# Side-chain swaps in a minibinder against a GyrI-like protein

An arginine on a loop stands out among the largely hydrophobic residues of this site on a GyrI-like domain-containing protein from Eubacteriales. A 63-residue helical minibinder was varied against it, and each candidate was compared with the incumbent, the best design up to that point. All structures and outcomes were computed predictions of the interface, not measurements.

Target sequence: MKLIELPALPIAFLRRTGPYGPENRALVERLKRLARDADLLDAGSVIFCAAWDDPACTPPEACRYDACLVLRLAARLPDTRSGYLPDGRYVCFTVPHTPEALSEIYGTAVRTVGCCGLSADPSRPMLEAYPLSLVQRGRCQFYVPVL

Starting binder: MKVKDLTEEQKKEAKKYLKEKFGYSDKDFKIFVALFANPELAKIFYAPFREDAKKLLEYLESQ

Computed backbone of the complex, before any changes:
Amino acid sequence: MKLIELPALPIAFLRRTGPYGPENRALVERLKRLARDADLLDAGSVIFCAAWDDPACTPPEACRYDACLVLRLAARLPDTRSGYLPDGRYVCFTVPHTPEALSEIYGTAVRTVGCCGLSADPSRPMLEAYPLSLVQRGRCQFYVPVL
Amino acid sequence: MKVKDLTEEQKKEAKKYLKEKFGYSDKDFKIFVALFANPELAKIFYAPFREDAKKLLEYLESQ
């Protein structure tokens, strides 16, 4: 794992509110379809997913999830919102691109960060990062926001 | 030449160019510089910004 300062990367994004699960995957697939149709999805593309809420502490119907595509400012993606990822300090984990590895890192990452003497920042989301160049090699990243 | 090696004078020209050519705000320029100042970030995340950086450097070298 590595401590990283992320800048506020510009994004096009879709949001849903509701139980985390298959509908979050459907949101990501919808974002990818919009990006493909706009000719904005290629091997250098970077997708983030922002999990704003902890399902252990937030009613399922109130959990917020964003599917995000990193874009240059001049690019636009129809039928999406524009914004920026929350900037700041994160601890980055590189994991296999599998549901099992993501489920495991979601369950362990905050404790691991705490064992390193850092504290998770509850005001910013956990980030799944899917740089398509890493995904092609069977990997992805998980970011824990830290104070 | 690389974005991370620009002088302060070149950064002033770069900011003007990116604003005029690609619509960058002051915030966008700060993000652009921060991204390319960190090799770990650049390695993973620079591709969406690659063409803007290429056009900027071509412009600066032509001056």

At the start, binder helix 3 lay across target Ile4, Val46, Phe48 and Val70, with salt bridges to Lys2 and Arg72. Helix 2 and the preceding loop reached target Ala8, Leu73 and Tyr84.

## I31L

The I31L variant showed much poorer predicted binding. On binder helix 2, Ile31 had rested against target Ala8 and Tyr84. Leucine only moves a branch, yet the complex could not be modelled reliably, suggesting that shape mattered here beyond hydrophobicity.

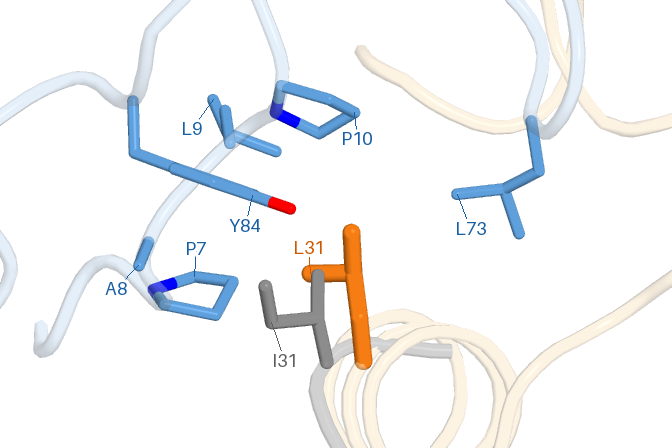
I31L with target Ala8 and Tyr84, showing the old side chain in gray, the new one in orange and target residues in blue. The close-ups each come from a single predicted structure, whose polar contacts are dashed; only those that persist from model to model count as bonds in the text.

## P48S

The short version for P48S: worse predicted binding. On binder helix 3, serine exchanged proline's contacts with target Val46 and Val70 for a hydrogen bond to the Gly44 backbone. That bond and new helix 2 contacts with target Pro7 and Leu9 apparently did not repay the lost nonpolar packing.

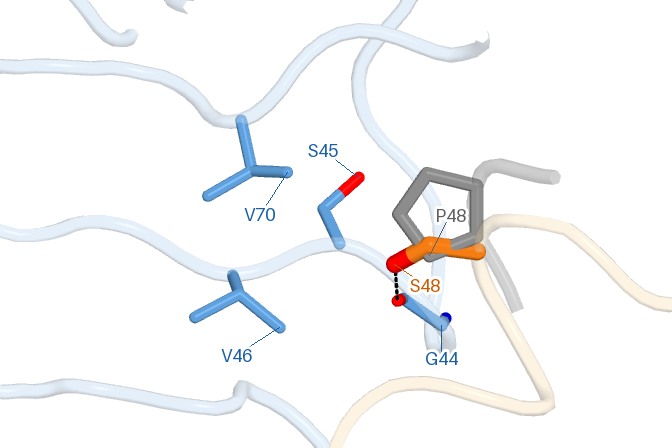
P48S with target Gly44, Val46 and Val70.

## F49L

F49L was predicted to impair binding. The Phe49 ring on binder helix 3 had touched target Pro10, Val70 and Arg72, whereas leucine met Arg72 and Leu73. Binder Pro48 also lost Val70, so the smaller side chain may have left that hydrophobic patch poorly covered.

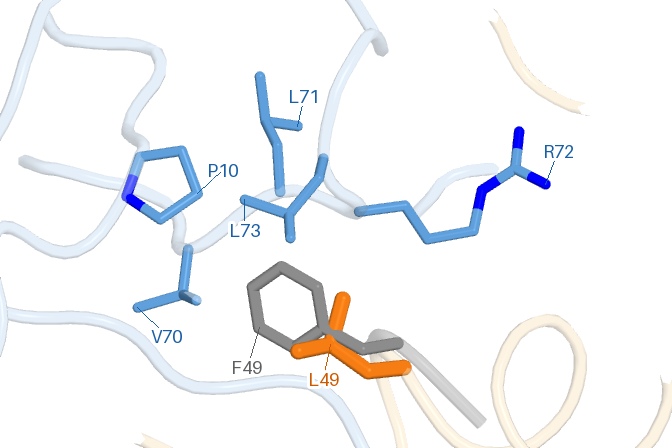
F49L with target Pro10, Val70, Arg72 and Leu73.

## L41H

The bottom line on L41H was poorer predicted binding. Histidine on binder helix 3 kept leucine's contact with target Ile4 and added a hydrogen bond to the Glu5 backbone. A polar ring was presumably a worse partner for the isoleucine, despite that bond.

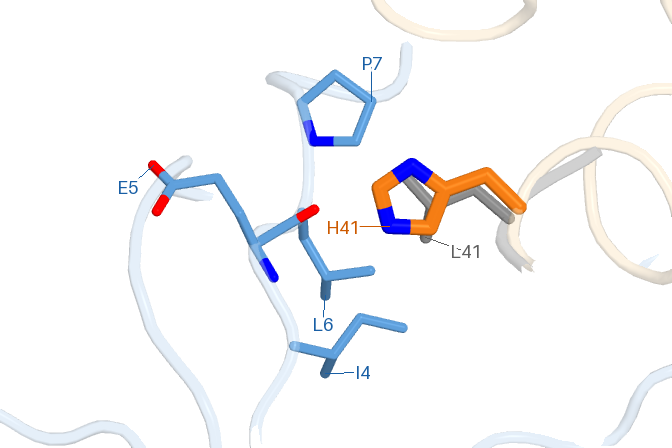
L41H with target Ile4 and Glu5.

## F45S

For the F45S variant, the modelled strength of binding shrank. Phe45 on binder helix 3 had covered target Val46 and Phe48, while serine only grazed Gly44 and Val46. Binder Pro48 and Phe49 both lost target Val70, consistent with the ring having seated this part of the helix.

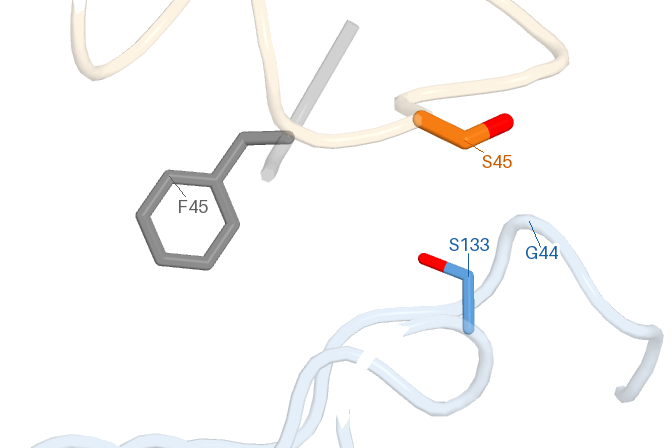
F45S with target Gly44 and Ser133, the old binder overlaid on the new pose.

## I44V

If tested, I44V would be expected to come out about level with the incumbent. Both side chains met target Pro131 from binder helix 3, so isoleucine's extra carbon seemed dispensable. The swap was not kept.

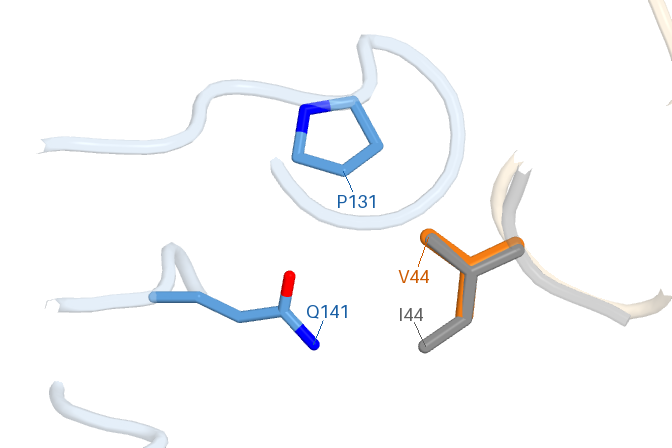
I44V with target Pro131 and Gln141.

## L41D

The L41D variant showed poorer predicted binding. Aspartate still touched target Ile4, but binder Glu40 lost its salt bridge to target Lys2, and binder Asp28 its hydrogen bond to Tyr84. As with histidine, a polar group seemed ill suited to this hydrophobic contact.

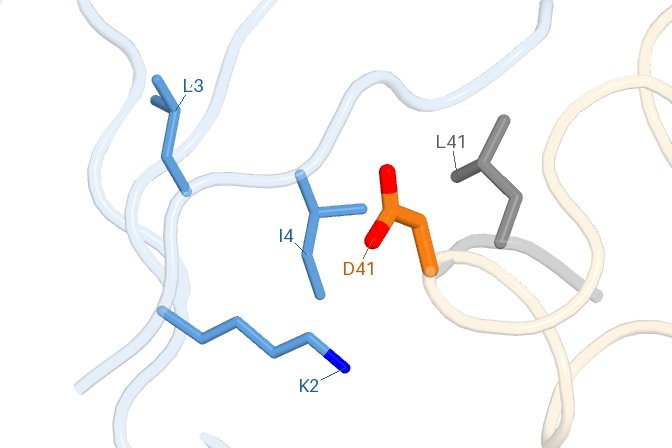
L41D with target Lys2 and Ile4, the old binder superimposed on the new pose.

## K27T

In short, K27T was expected to worsen binding. Lys27 on binder helix 2 had lain against target Tyr84, and threonine made no lasting target contact. It was probably too short to reach the ring.

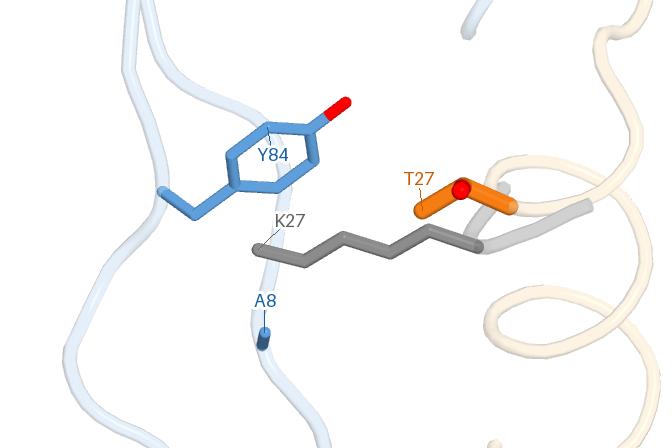
K27T with target Ala8 and Tyr84.

## P48Y

P48Y was predicted to improve binding by a wide margin, and it became the incumbent. Tyrosine kept proline's contacts with target Val46 and Val70, added Ser45, Leu71 and Arg72, and hydrogen-bonded to the backbones of both valines. Serine had offered a hydrogen bond at the expense of packing, whereas tyrosine supplied both, which plausibly explained the gain.

Binder helix 2 also changed partners. Ile31 left target Ala8 and Tyr84 and joined Ala34 and Leu35 against target Pro7, while Asp28 lost its bond to Tyr84.

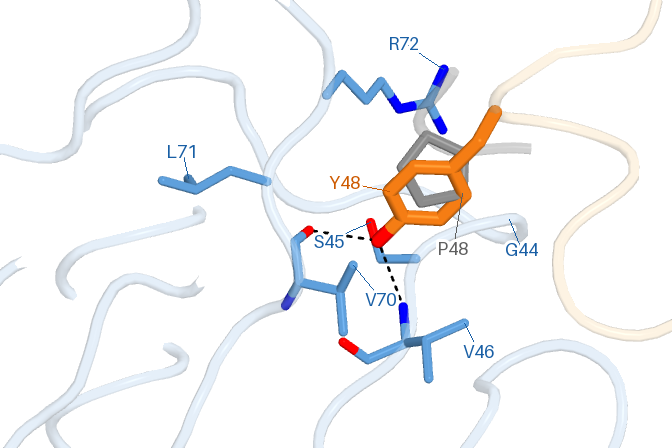
P48Y with target Ser45, Val46, Val70, Leu71 and Arg72.

## N38S

For N38S, the bottom line was weaker computed binding. Asn38, in the loop before binder helix 3, had only brushed target Ile4, and serine lost that touch. Binder Tyr48 gained a backbone bond to target Arg72 but let go of Val46, so the cost may have been indirect.

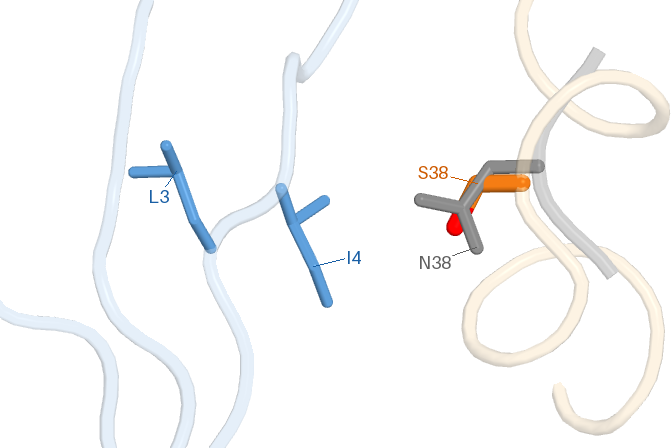
N38S with target Leu3 and Ile4.

## L35Y

With L35Y, the predicted strength of binding fell sharply. Leu35 on binder helix 2 had fitted against target Pro7 and Leu9. The variant yielded no trustworthy binding arrangement, perhaps because the larger ring did not fit there.

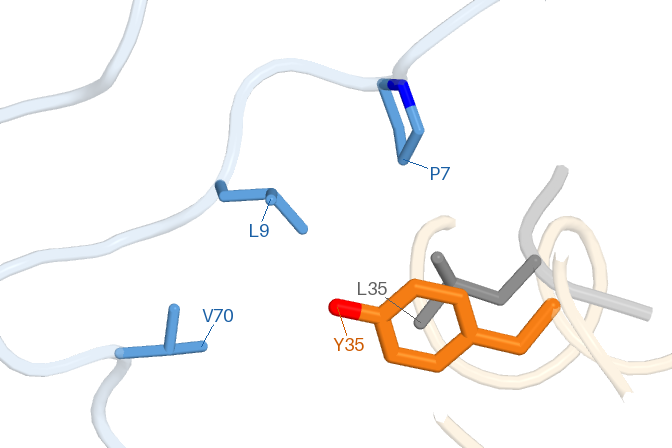
L35Y with target Pro7, Leu9 and Val70.

## E40W

In a test, E40W would be expected to finish far behind the incumbent. Tryptophan on binder helix 3 touched target Lys2, Ile4, Cys92, Gln141 and Tyr143, but gave up glutamate's salt bridge to Lys2. Binder Tyr48 lost target Val46, and Phe45 lost Val70. Polar contacts gained around target Arg72 apparently could not offset these losses.

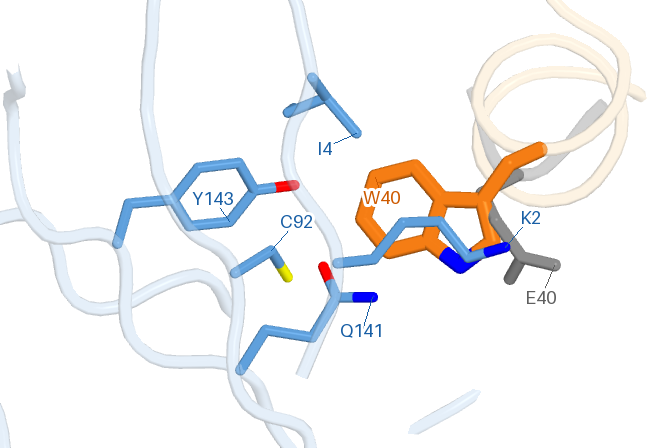
E40W with target Lys2, Ile4, Cys92, Gln141 and Tyr143.

## F36N

The F36N variant showed better predicted binding and became the incumbent, retaining Tyr48. Neither side chain at this position on binder helix 2 held a persistent target contact, so the contacts did not explain the gain.

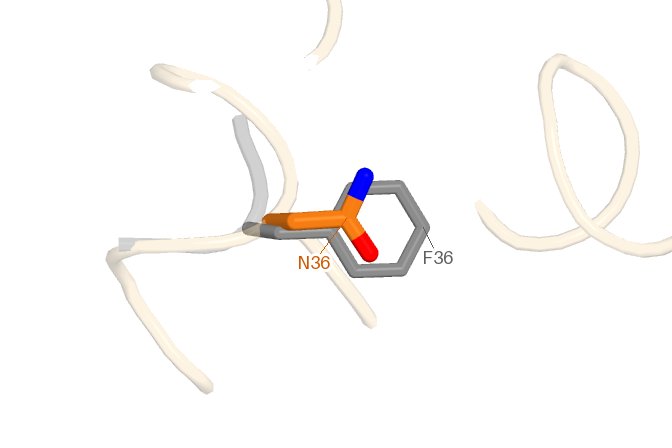
F36N, with no target residue near enough to be drawn.

## F22L

The short version for F22L: much worse modelled binding. Phe22 on binder helix 1 had only skimmed target Leu73, and leucine made no stable contact. Binder Tyr48 lost its hold on target Val46, although Asp52 regained its salt bridge to Arg72. The ring may have supported the binder's own shape.

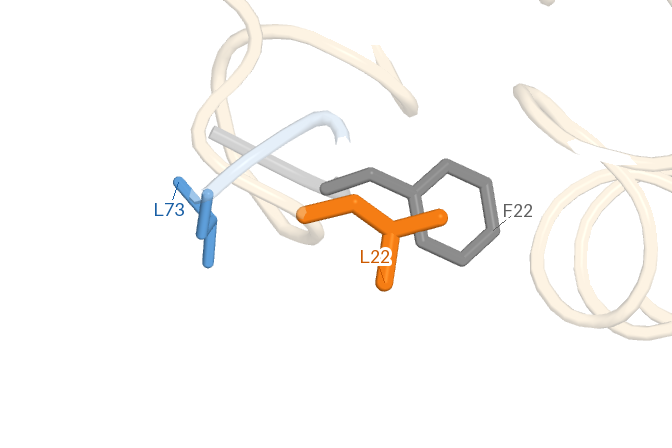
F22L with target Leu73.

## K27R

K27R made little difference to predicted binding and was not kept. Arginine lay against target Tyr84 as lysine had. Together with the threonine result, this suggested that a long side chain was useful, with either basic group acceptable.

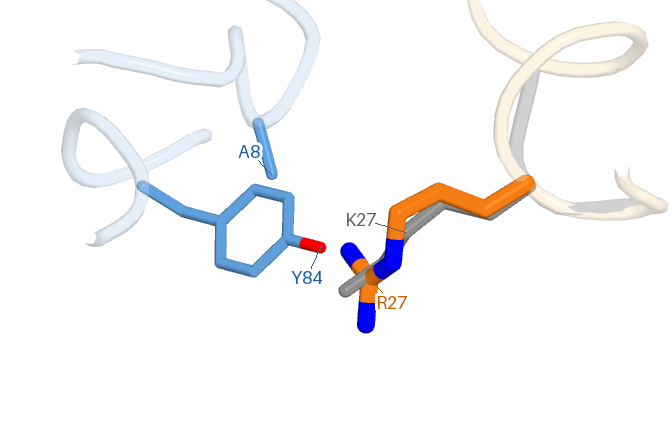
K27R with target Ala8 and Tyr84.

## F22R

The bottom line on F22R was far poorer predicted binding. Arginine lost the light touch on target Leu73, and binder Tyr48 lost target Ser45 and Val46. Both a hydrophobic and a charged replacement had thus disturbed Tyr48, again suggesting a structural role for phenylalanine.

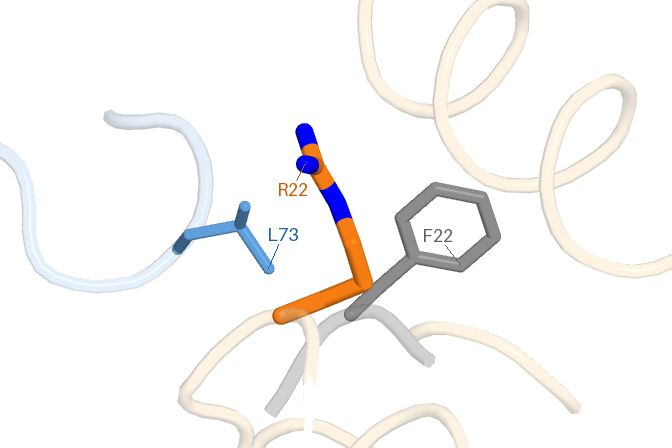
F22R with target Leu73.

## Y24E

For the Y24E variant, the expected strength of binding dropped steeply. Tyr24, in the loop before binder helix 2, had leaned on target Leu73. With glutamate, no dependable complex emerged, possibly because a carboxylate could not replace the ring against a nonpolar partner.

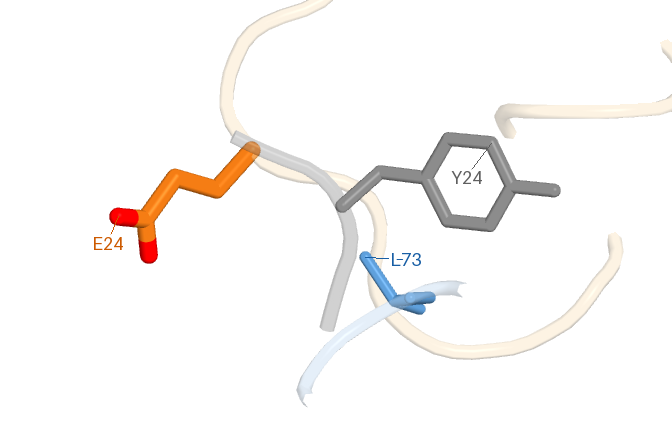
Y24E with target Leu73, the variant overlaid on the earlier design's pose.

## The final design

The best design overall carried P48Y and F36N. Its interface was modelled with confidence, and its predicted binding far exceeded that of the start.

Final binder: MKVKDLTEEQKKEAKKYLKEKFGYSDKDFKIFVALNANPELAKIFYAYFREDAKKLLEYLESQ

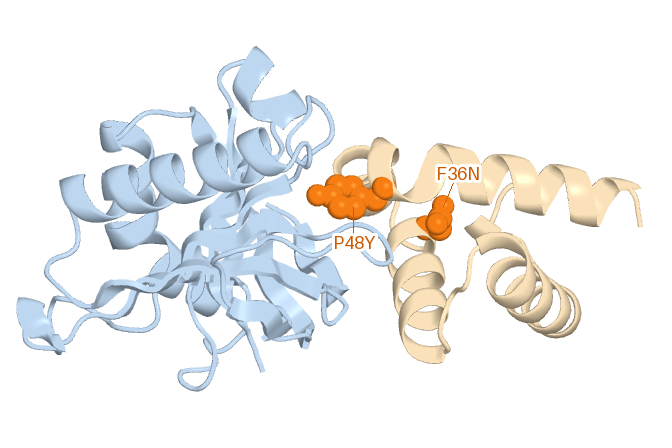
The final complex, with the target in pale blue, the binder in pale orange and the side chains changed by P48Y and F36N as orange spheres.

## What the target wants from a binder

The predictions favored a hydrophobic helix 3 face centered on target Val46 and Val70. Binder Tyr48 combined packing with backbone hydrogen bonds there, and Phe45 extended the cover to target Leu9 and Phe48. Position 41 favored leucine against target Ile4, position 44 accepted isoleucine or valine against Pro131, and Glu40 paired with Lys2.

Elsewhere on the binder, they favored Leu35 against target Pro7 and Leu9, lysine or arginine at 27 against Tyr84, and Tyr24 against Leu73. Ile31 and Phe49 were preferred to leucine, though both were varied only in the starting design, and Phe49 was not among the final contacts. Phe22, Asn36 and Asn38 were favored despite little or no direct contact.

The swaps to avoid, by these predictions, put small or polar side chains on hydrophobic contacts, or bulky rings at binder positions 35 and 40. Added contacts alone were no guide, and every candidate in which Tyr48 released target Val46 was predicted to bind worse.